# Engineering a Minibinder Against an ECF Sigma Factor

The surface covered by this binder is formed by helices of an RNA polymerase sigma-70 factor (ECF subfamily) from Bacteroidota, and it mixes nonpolar side chains with charged ones. The binder, 72 residues long, lays its first helix across this surface, with its second helix alongside.

Target sequence: MEDKLEDAFIRQINQNIGIAHKVCNLYFNDSQDREDLIQEMLYQLWRGYPGFQGNAKFSTWMYKVCLNTALTNLRRSKRTKSESISDAHNQIPDESTGEQERDISMLHKLLDKLSPLNKSIVLLYLEDLQYDEISGITGLSRANISVRLVRIKNELRKFKQHNL

Starting binder sequence: NDDEADWLLQYFKLLLFILPDDDDDDDGDDAREEIRDLFRPIFKRLKERGNEELLEELVAIYDEFMRRRRRR

The two are predicted to dock like this:
Amino acid sequence: MEDKLEDAFIRQINQNIGIAHKVCNLYFNDSQDREDLIQEMLYQLWRGYPGFQGNAKFSTWMYKVCLNTALTNLRRSKRTKSESISDAHNQIPDESTGEQERDISMLHKLLDKLSPLNKSIVLLYLEDLQYDEISGITGLSRANISVRLVRIKNELRKFKQHNL
Amino acid sequence: NDDEADWLLQYFKLLLFILPDDDDDDDGDDAREEIRDLFRPIFKRLKERGNEELLEELVAIYDEFMRRRRRR
């Protein structure tokens, strides 16, 4: 009986693992930090899976668990002194050559303009979740989400124009 | 599974999000050229890595965006 639950969980994870990667890429630049976060996400998903009743899509539930896990991790890192080495790296110019490193650095600079909550909203919107789904994940009203998306778009557009 | 390839696709989606969606023809020409300039290096990178699934997703997003611009 428990083997059937584990098998169903593994199948859902394999079909949806891209969600965990998308969330990790949104919040963390370092590959070691992303790997650590993915393991924590899988643990939280496993713990919560017996309580998942199927009232929503697995993918929608997985976004909620992964985003909550990431946000909790970010709060802990800031309290324990995240070393700020990553912040120093972000302020130090990327000495990498080629257009590939410039594109990656630009993505990080754009993301740095957003609060962690606003990053969640942008991700969910770009992945074509409906406003009702985004509302259920974030706890924000549909109107609040709409206003935030407009504000975010304008802010990022201004930033790109002034710094690129 | 290539984390860098996922990053590049997220980057492309974000840049499309912030571009103006003005219906003006003048803005449409500038946006179209900017989209093409953004698409090419990302497409090249994904193709070099052989990540066919992410490449197909990139092309689908690009084609949808360009089709949307033609409706005018």

None of these binders has been made or assayed, so all structures and outcomes are computed. Each mutant is built from and compared with the parent sequence, meaning the best design so far. Mutations are always in the binder, and the residues they contact belong to the target.

1. This mutant has phenylalanine in place of Tyr11 and valine in place of Ile18, both in the first helix. Tyr11 rests on target Asp103, Met106 and Leu107, while Ile18 lies against Leu156 and Lys160 and hydrogen-bonds through its backbone to Arg157. Engagement with the target is predicted to weaken, and the parent stays. No reliable pose emerges. Losing a hydroxyl or a methylene group may loosen the fit, but the two effects cannot be separated.

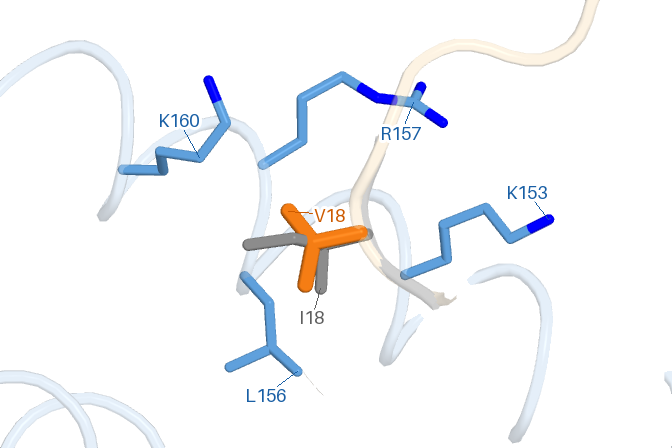
Valine in place of Ile18 near target Lys153, Leu156, Arg157 and Lys160, with the old side chain gray, the new one orange and target residues blue. In every panel, a dashed line is a polar contact in that particular model; the text counts only contacts that most of the models share.

2. Alanine in place of Glu4 is paired with asparagine in place of Phe17. Glu4 only grazes target Gln100 and Ile104, whereas Phe17 sits among Tyr125, Leu126, Leu149 and Lys153. The predicted complex is far looser than the parent's, and both mutations are dropped. The mutant cannot be placed with confidence. Asparagine is the likelier cause, since a small polar amide is a poor substitute for a ring in largely nonpolar surroundings.

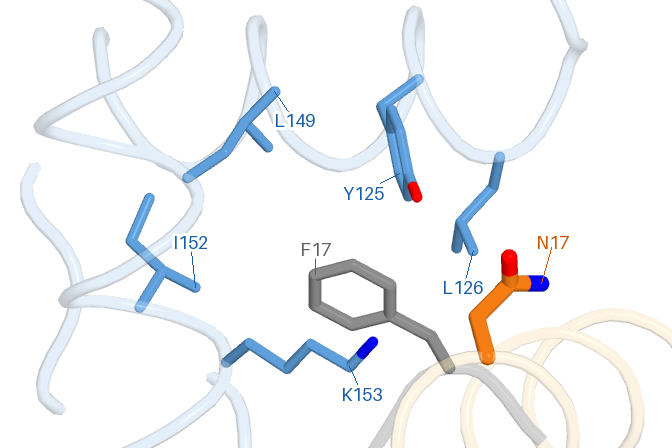
Asparagine in place of Phe17, with target Tyr125, Leu126, Leu149, Ile152 and Lys153.

3. Here the binder has tyrosine in place of Leu14, which touches target Leu110, and glutamine in place of Arg45, which reaches Gln100 from the second helix. In the models, this mutant binds about as favorably as the parent, which is retained. The pose shifts: Tyr14 meets target Leu107, Leu111, Val122 and Leu126, while Gln45 has no steady partner. Binder Phe17 loses target Leu149, and other contacts rearrange. The site seems to admit a larger ring, with gains and losses roughly cancelling.

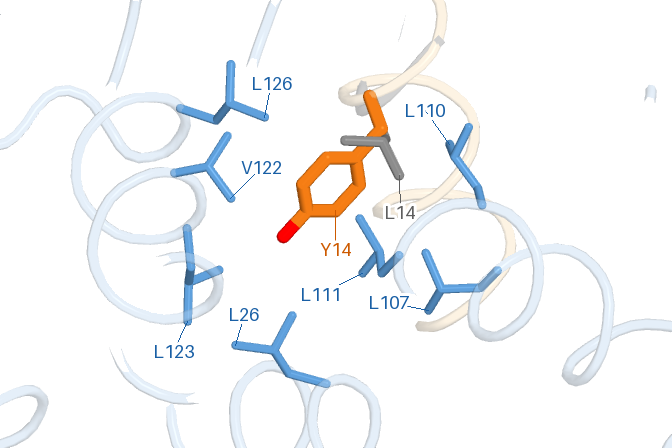
Tyrosine in place of Leu14, with target Leu107, Leu110, Leu111, Val122, Leu126 and neighbors.

4. Glutamine in place of Glu34 and serine in place of Arg45 both alter the second helix. Glu34 forms a salt bridge with target Lys160, and Arg45 leans on Gln100. Predicted engagement fades, so the parent is unchanged. The modelled pose is too uncertain to read. A neutral amide cannot keep the salt bridge and serine has little reach, so either mutation could contribute.

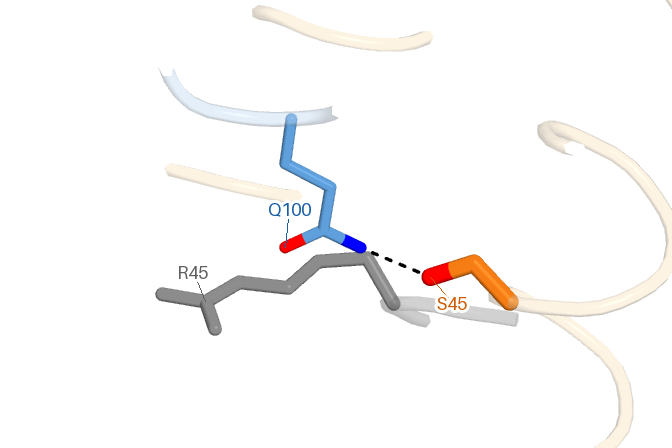
Serine in place of Arg45, beside target Gln100.

5. This mutant carries tryptophan in place of Phe17 and aspartate in place of Ile18. The old ring contacts target Tyr125, Leu126, Leu149 and Lys153, and the isoleucine contacts Leu156, Arg157 and Lys160. The complex is expected to be looser than the parent's, and the pair is set aside. No dependable pose is found. Aspartate may pay to shed water beside target Leu156, though this mutant alone cannot rule out a crowded tryptophan.

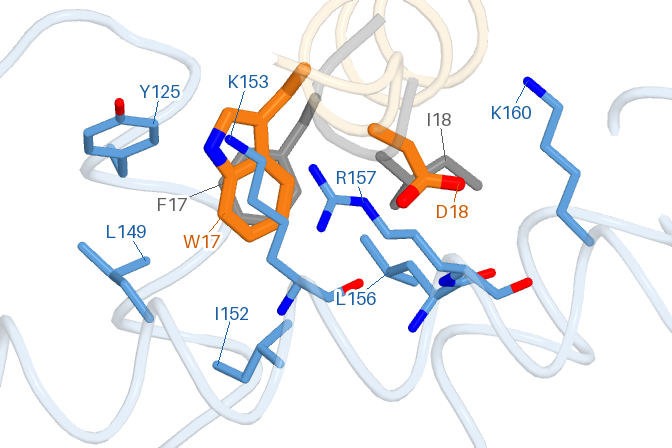
Tryptophan in place of Phe17 and aspartate in place of Ile18, with target Tyr125, Leu149, Lys153, Leu156, Lys160 and neighbors.

6. Phenylalanine in place of Gln10 accompanies tryptophan in place of Phe17. Gln10 hydrogen-bonds to the backbone of target Lys22, and Phe17 occupies the site around Tyr125 and Leu149. This mutant is computed to bind more favorably and becomes the parent sequence. Phe10 settles on target Leu107, Leu123 and Leu126, while Trp17 keeps the old ring's partners and adds Val122 and Ile152. Both probably bury more nonpolar surface, although their shares are unknown. Since tryptophan fits here, aspartate becomes the stronger suspect in mutant 5.

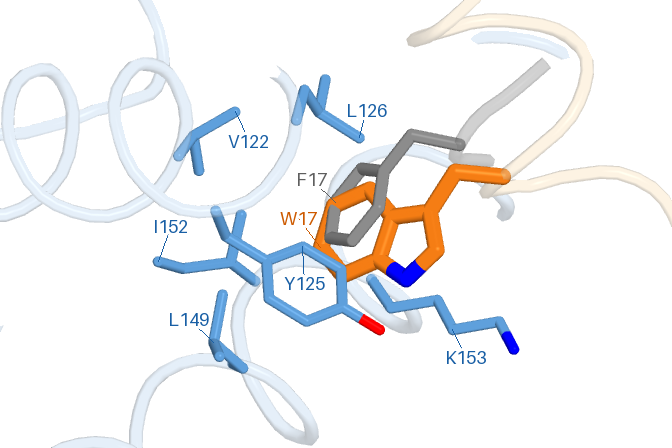
Tryptophan in place of Phe17, with target Val122, Tyr125, Leu126, Leu149, Ile152 and Lys153.

7. The mutations are methionine in place of Leu8, which touches target Gln100, and leucine in place of Phe10, which covers Leu107, Leu123 and Leu126. Engagement is predicted to decline, and neither is kept. Met8 moves to target Asp103, and Leu10 no longer reaches Leu107. Binder Glu34 also loses its salt bridge. Leucine may be too small to span the patch that the ring covers.

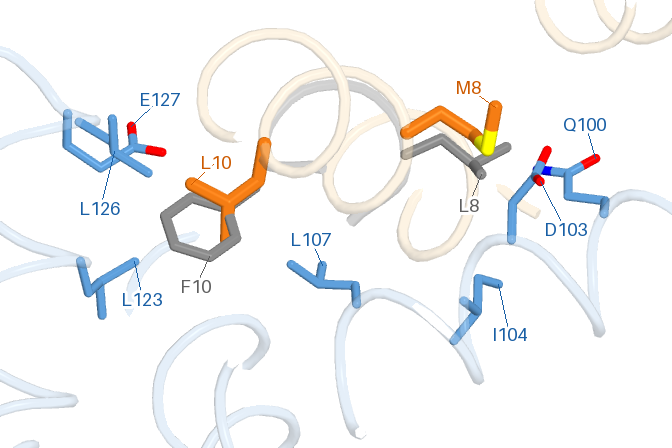
Leucine in place of Phe10 and methionine in place of Leu8, with target Gln100, Asp103, Leu107, Leu123, Leu126 and neighbors.

8. This mutant has glutamine in place of Glu4, which skims target Gln100 and Ile104, and tyrosine in place of Phe10, which lies on Leu107, Leu123 and Leu126. Its modelled complex is looser, so the parent stands. Gln4 remains peripheral. Tyr10 hydrogen-bonds to target Lys22 and Glu127 but leaves Leu107, while binder Trp17 loses target Leu126 and binder Glu34 loses its salt bridge. The hydroxyl may draw the ring toward polar partners at the expense of packing.

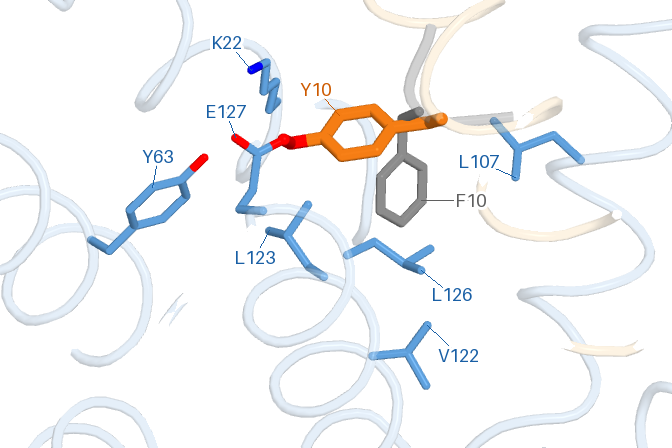
Tyrosine in place of Phe10, with target Lys22, Leu107, Leu123, Leu126, Glu127 and neighbors.

9. Serine in place of Glu4 comes with methionine in place of Trp17. Glu4 lightly brushes target Gln100 and Ile104, while Trp17 fills the site bounded by Val122, Tyr125, Leu126, Leu149, Ile152 and Lys153. The mutant is predicted to bind less favorably and is discarded. Ser4 makes no lasting contact, and Met17 misses target Leu149 and Ile152. A slender, flexible chain probably leaves part of this broad site empty.

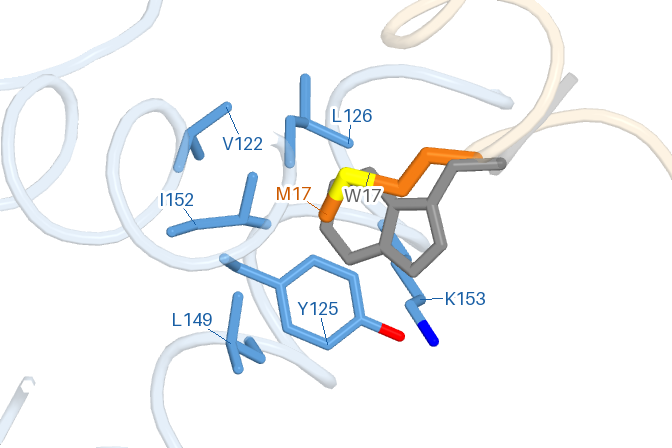
Methionine in place of Trp17, with target Val122, Tyr125, Leu126, Leu149, Ile152 and Lys153.

10. Here there is arginine in place of Tyr11 and glutamate in place of Ile18. Tyr11 rests on target Asp103, Met106 and Leu107, and Ile18 on Lys153, Leu156, Arg157 and Lys160. Computed engagement weakens, leaving the parent as it is. Arg11 shifts toward target Ile104 and His108, hydrogen-bonding to the former's backbone. Glu18 forms a salt bridge with target Lys160 but abandons Leu156. Binder positions 7, 10 and 14 each lose a leucine contact, and the gains elsewhere apparently do not compensate.

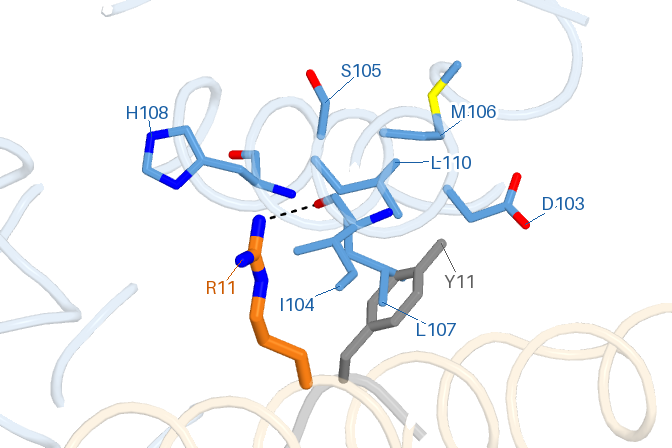
Arginine in place of Tyr11, with target Asp103, Ile104, Met106, Leu107, His108 and neighbors.

11. This mutant carries aspartate in place of Leu14 and glutamine in place of Leu19. Leu14 nestles against target Leu110 and Leu126, whereas Leu19 contributes a backbone hydrogen bond to Arg157. The complex is predicted to be much looser, and the parent is kept. No trustworthy pose results. Burying a carboxylate between leucines is the probable cost, since glutamine could in principle preserve a backbone bond.

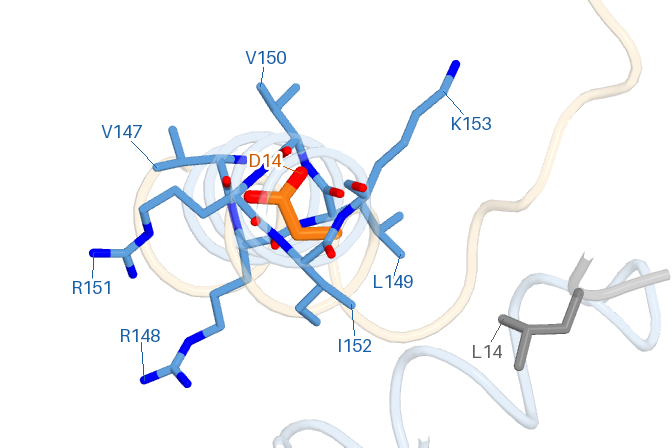
Aspartate in place of Leu14, laid onto the parent's pose, with target residues Val147 through Lys153.

12. Alanine in place of Leu8 is combined with aspartate in place of Phe10. The leucine touches target Gln100, and the ring touches Leu107, Leu123 and Leu126. Modelled binding is less favorable, and both mutations are dropped. Ala8 holds no steady contact. Asp10 pairs with target Lys22 but sits near the like charge of Glu127. One salt bridge beside a repulsion seems a poor exchange for covering three leucines.

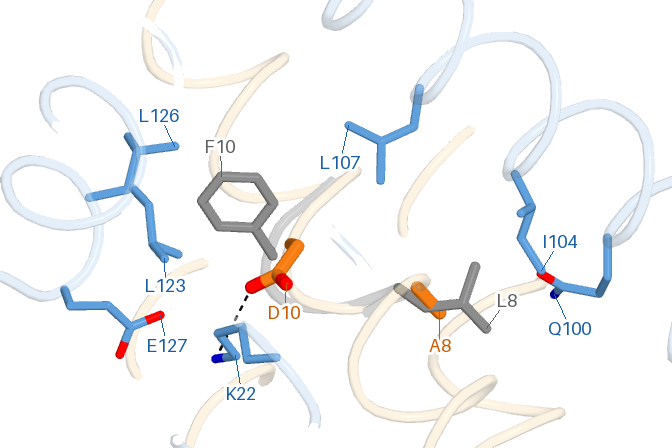
Aspartate in place of Phe10 and alanine in place of Leu8, with target Lys22, Gln100, Leu107, Leu123, Glu127 and neighbors.

13. This mutant has glutamine in place of Phe10 and phenylalanine in place of Arg45. Phe10 covers target Leu107, Leu123 and Leu126, and in this parent Arg45 contacts Gln100 and forms salt bridges with Glu99 and Asp103. Engagement is expected to fade, so the parent remains. Gln10 regains its hydrogen bond to the backbone of target Lys22, and Phe45 only brushes Gln100. The uncovered leucines and the missing salt bridges could each account for the decline.

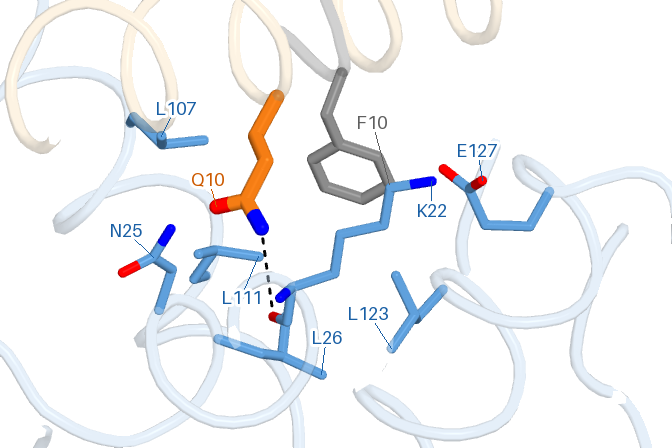
Glutamine in place of Phe10, with target Lys22, Leu107, Leu123, Glu127 and neighbors.

14. The binder now has phenylalanine in place of Leu8 and glutamate in place of Lys13. Leu8 touches target Gln100, while Lys13 lies along Leu126 and pairs with Glu127. The predicted complex is looser, and the mutant is not carried forward. Phe8 rests on target Asp103, Glu13 faces the negative charge of Glu127, and binder Leu15 loses target Lys160. Turning an attraction into a repulsion is the simplest explanation, though the new ring may share responsibility.

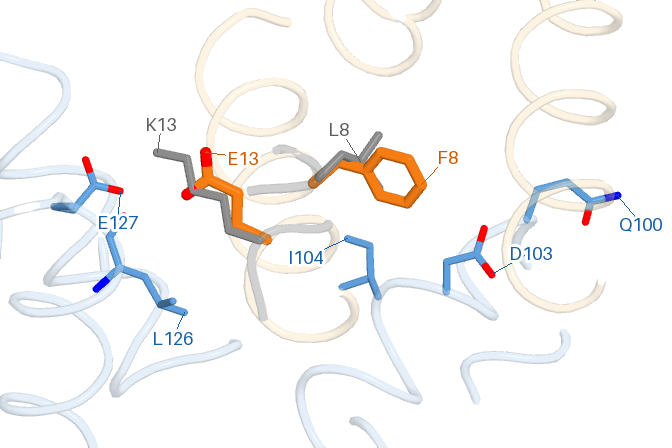
Phenylalanine in place of Leu8 and glutamate in place of Lys13, with target Gln100, Asp103, Ile104, Leu126 and Glu127.

15. Glutamine in place of Trp7 is paired with tyrosine in place of Arg45. Trp7 presses on target Asn25, Leu26, Leu107 and Leu111, while Arg45 contacts Glu99, Gln100 and Asp103. This mutant is predicted to bind far more favorably and becomes the parent sequence. Gln7 fits against target Asn25, Ile104 and Leu107 and hydrogen-bonds to His108, and Tyr45 rests on Gln100. Binder Asp3 gains target Asn25 and a salt bridge with Arg34, and binder Leu8 reaches target Ile104, although binder Leu19 loses its backbone bond. A slimmer residue at position 7 may let the start of the helix seat more closely, but neither mutation is examined alone.

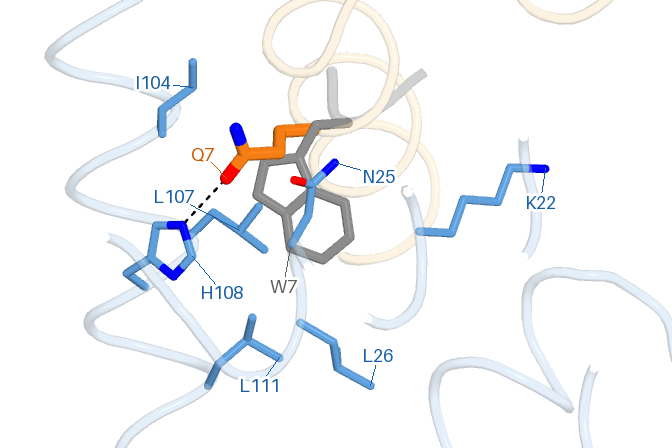
Glutamine in place of Trp7, with target Asn25, Leu26, Ile104, Leu107, His108 and neighbors.

16. This mutant has serine in place of Pro20, at the end of the first helix, and arginine in place of Pro41, in the second. Pro20 just grazes target Arg157, and Pro41 scarcely meets Glu99 and Gln100. Predicted engagement strengthens, and both mutations are kept. Ser20 hydrogen-bonds to target Lys153, with which binder Asp21 regains a salt bridge. Arg41 lies along target Glu99 and pairs with Asp103, plausibly taking over the former role of binder Arg45. Removing prolines may also steady the helices.

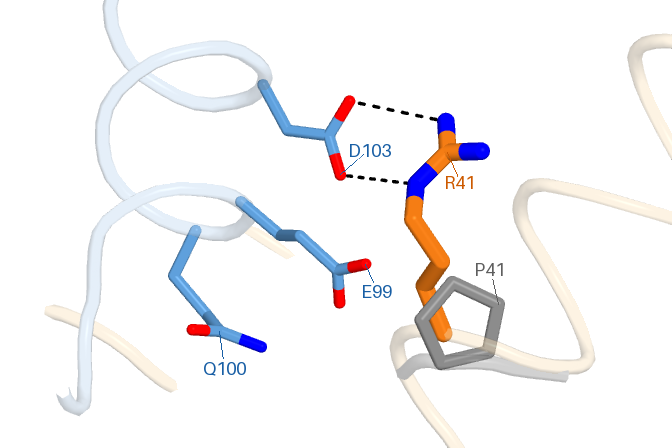
Arginine in place of Pro41, with target Glu99, Gln100 and Asp103.

Mutant 16 is the best design overall, with a confidently modelled interface and predicted binding far better than the starting binder's. It carries Gln7, Phe10, Trp17, Ser20, Arg41 and Tyr45.

Final binder sequence: NDDEADQLLFYFKLLLWILSDDDDDDDGDDAREEIRDLFRRIFKYLKERGNEELLEELVAIYDEFMRRRRRR

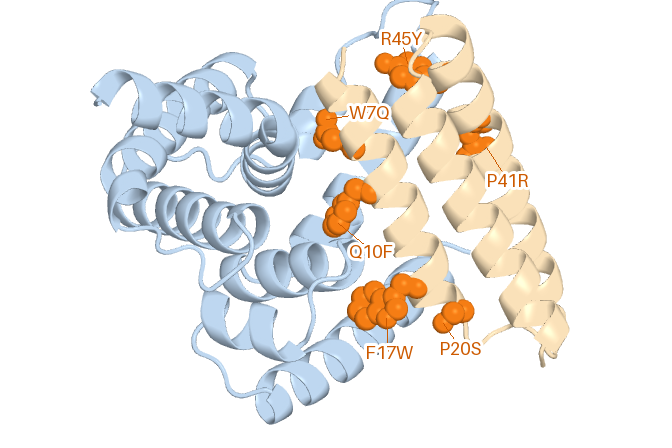
The whole final complex, with the target pale blue, the binder pale orange and side chains that differ from the start shown as orange spheres.

For this target, the predictions favor a nonpolar stripe along the binder's first helix. Position 10 suits phenylalanine over target Leu107, Leu123 and Leu126, and position 17 suits tryptophan reaching from target Val122 to Ile152. Binder Tyr11, Leu14 and Ile18 complete the stripe against target Met106, Leu110 and Leu156, with tyrosine also tolerated at position 14.

At the edges, the predictions favor matched polar side chains: binder Gln7 with target His108, Asp3 with target Arg34, Lys13 with target Glu127, Ser20 and Asp21 with target Lys153, Glu34 with target Lys160, and Arg41 with target Asp103. Binder Tyr45 covers target Gln100.

The models argue against putting charges into the stripe, shrinking its aromatic rings, adding a hydroxyl at position 10 or placing an acid beside target Glu127. Because every mutant carries two mutations, each single-position preference remains an inference.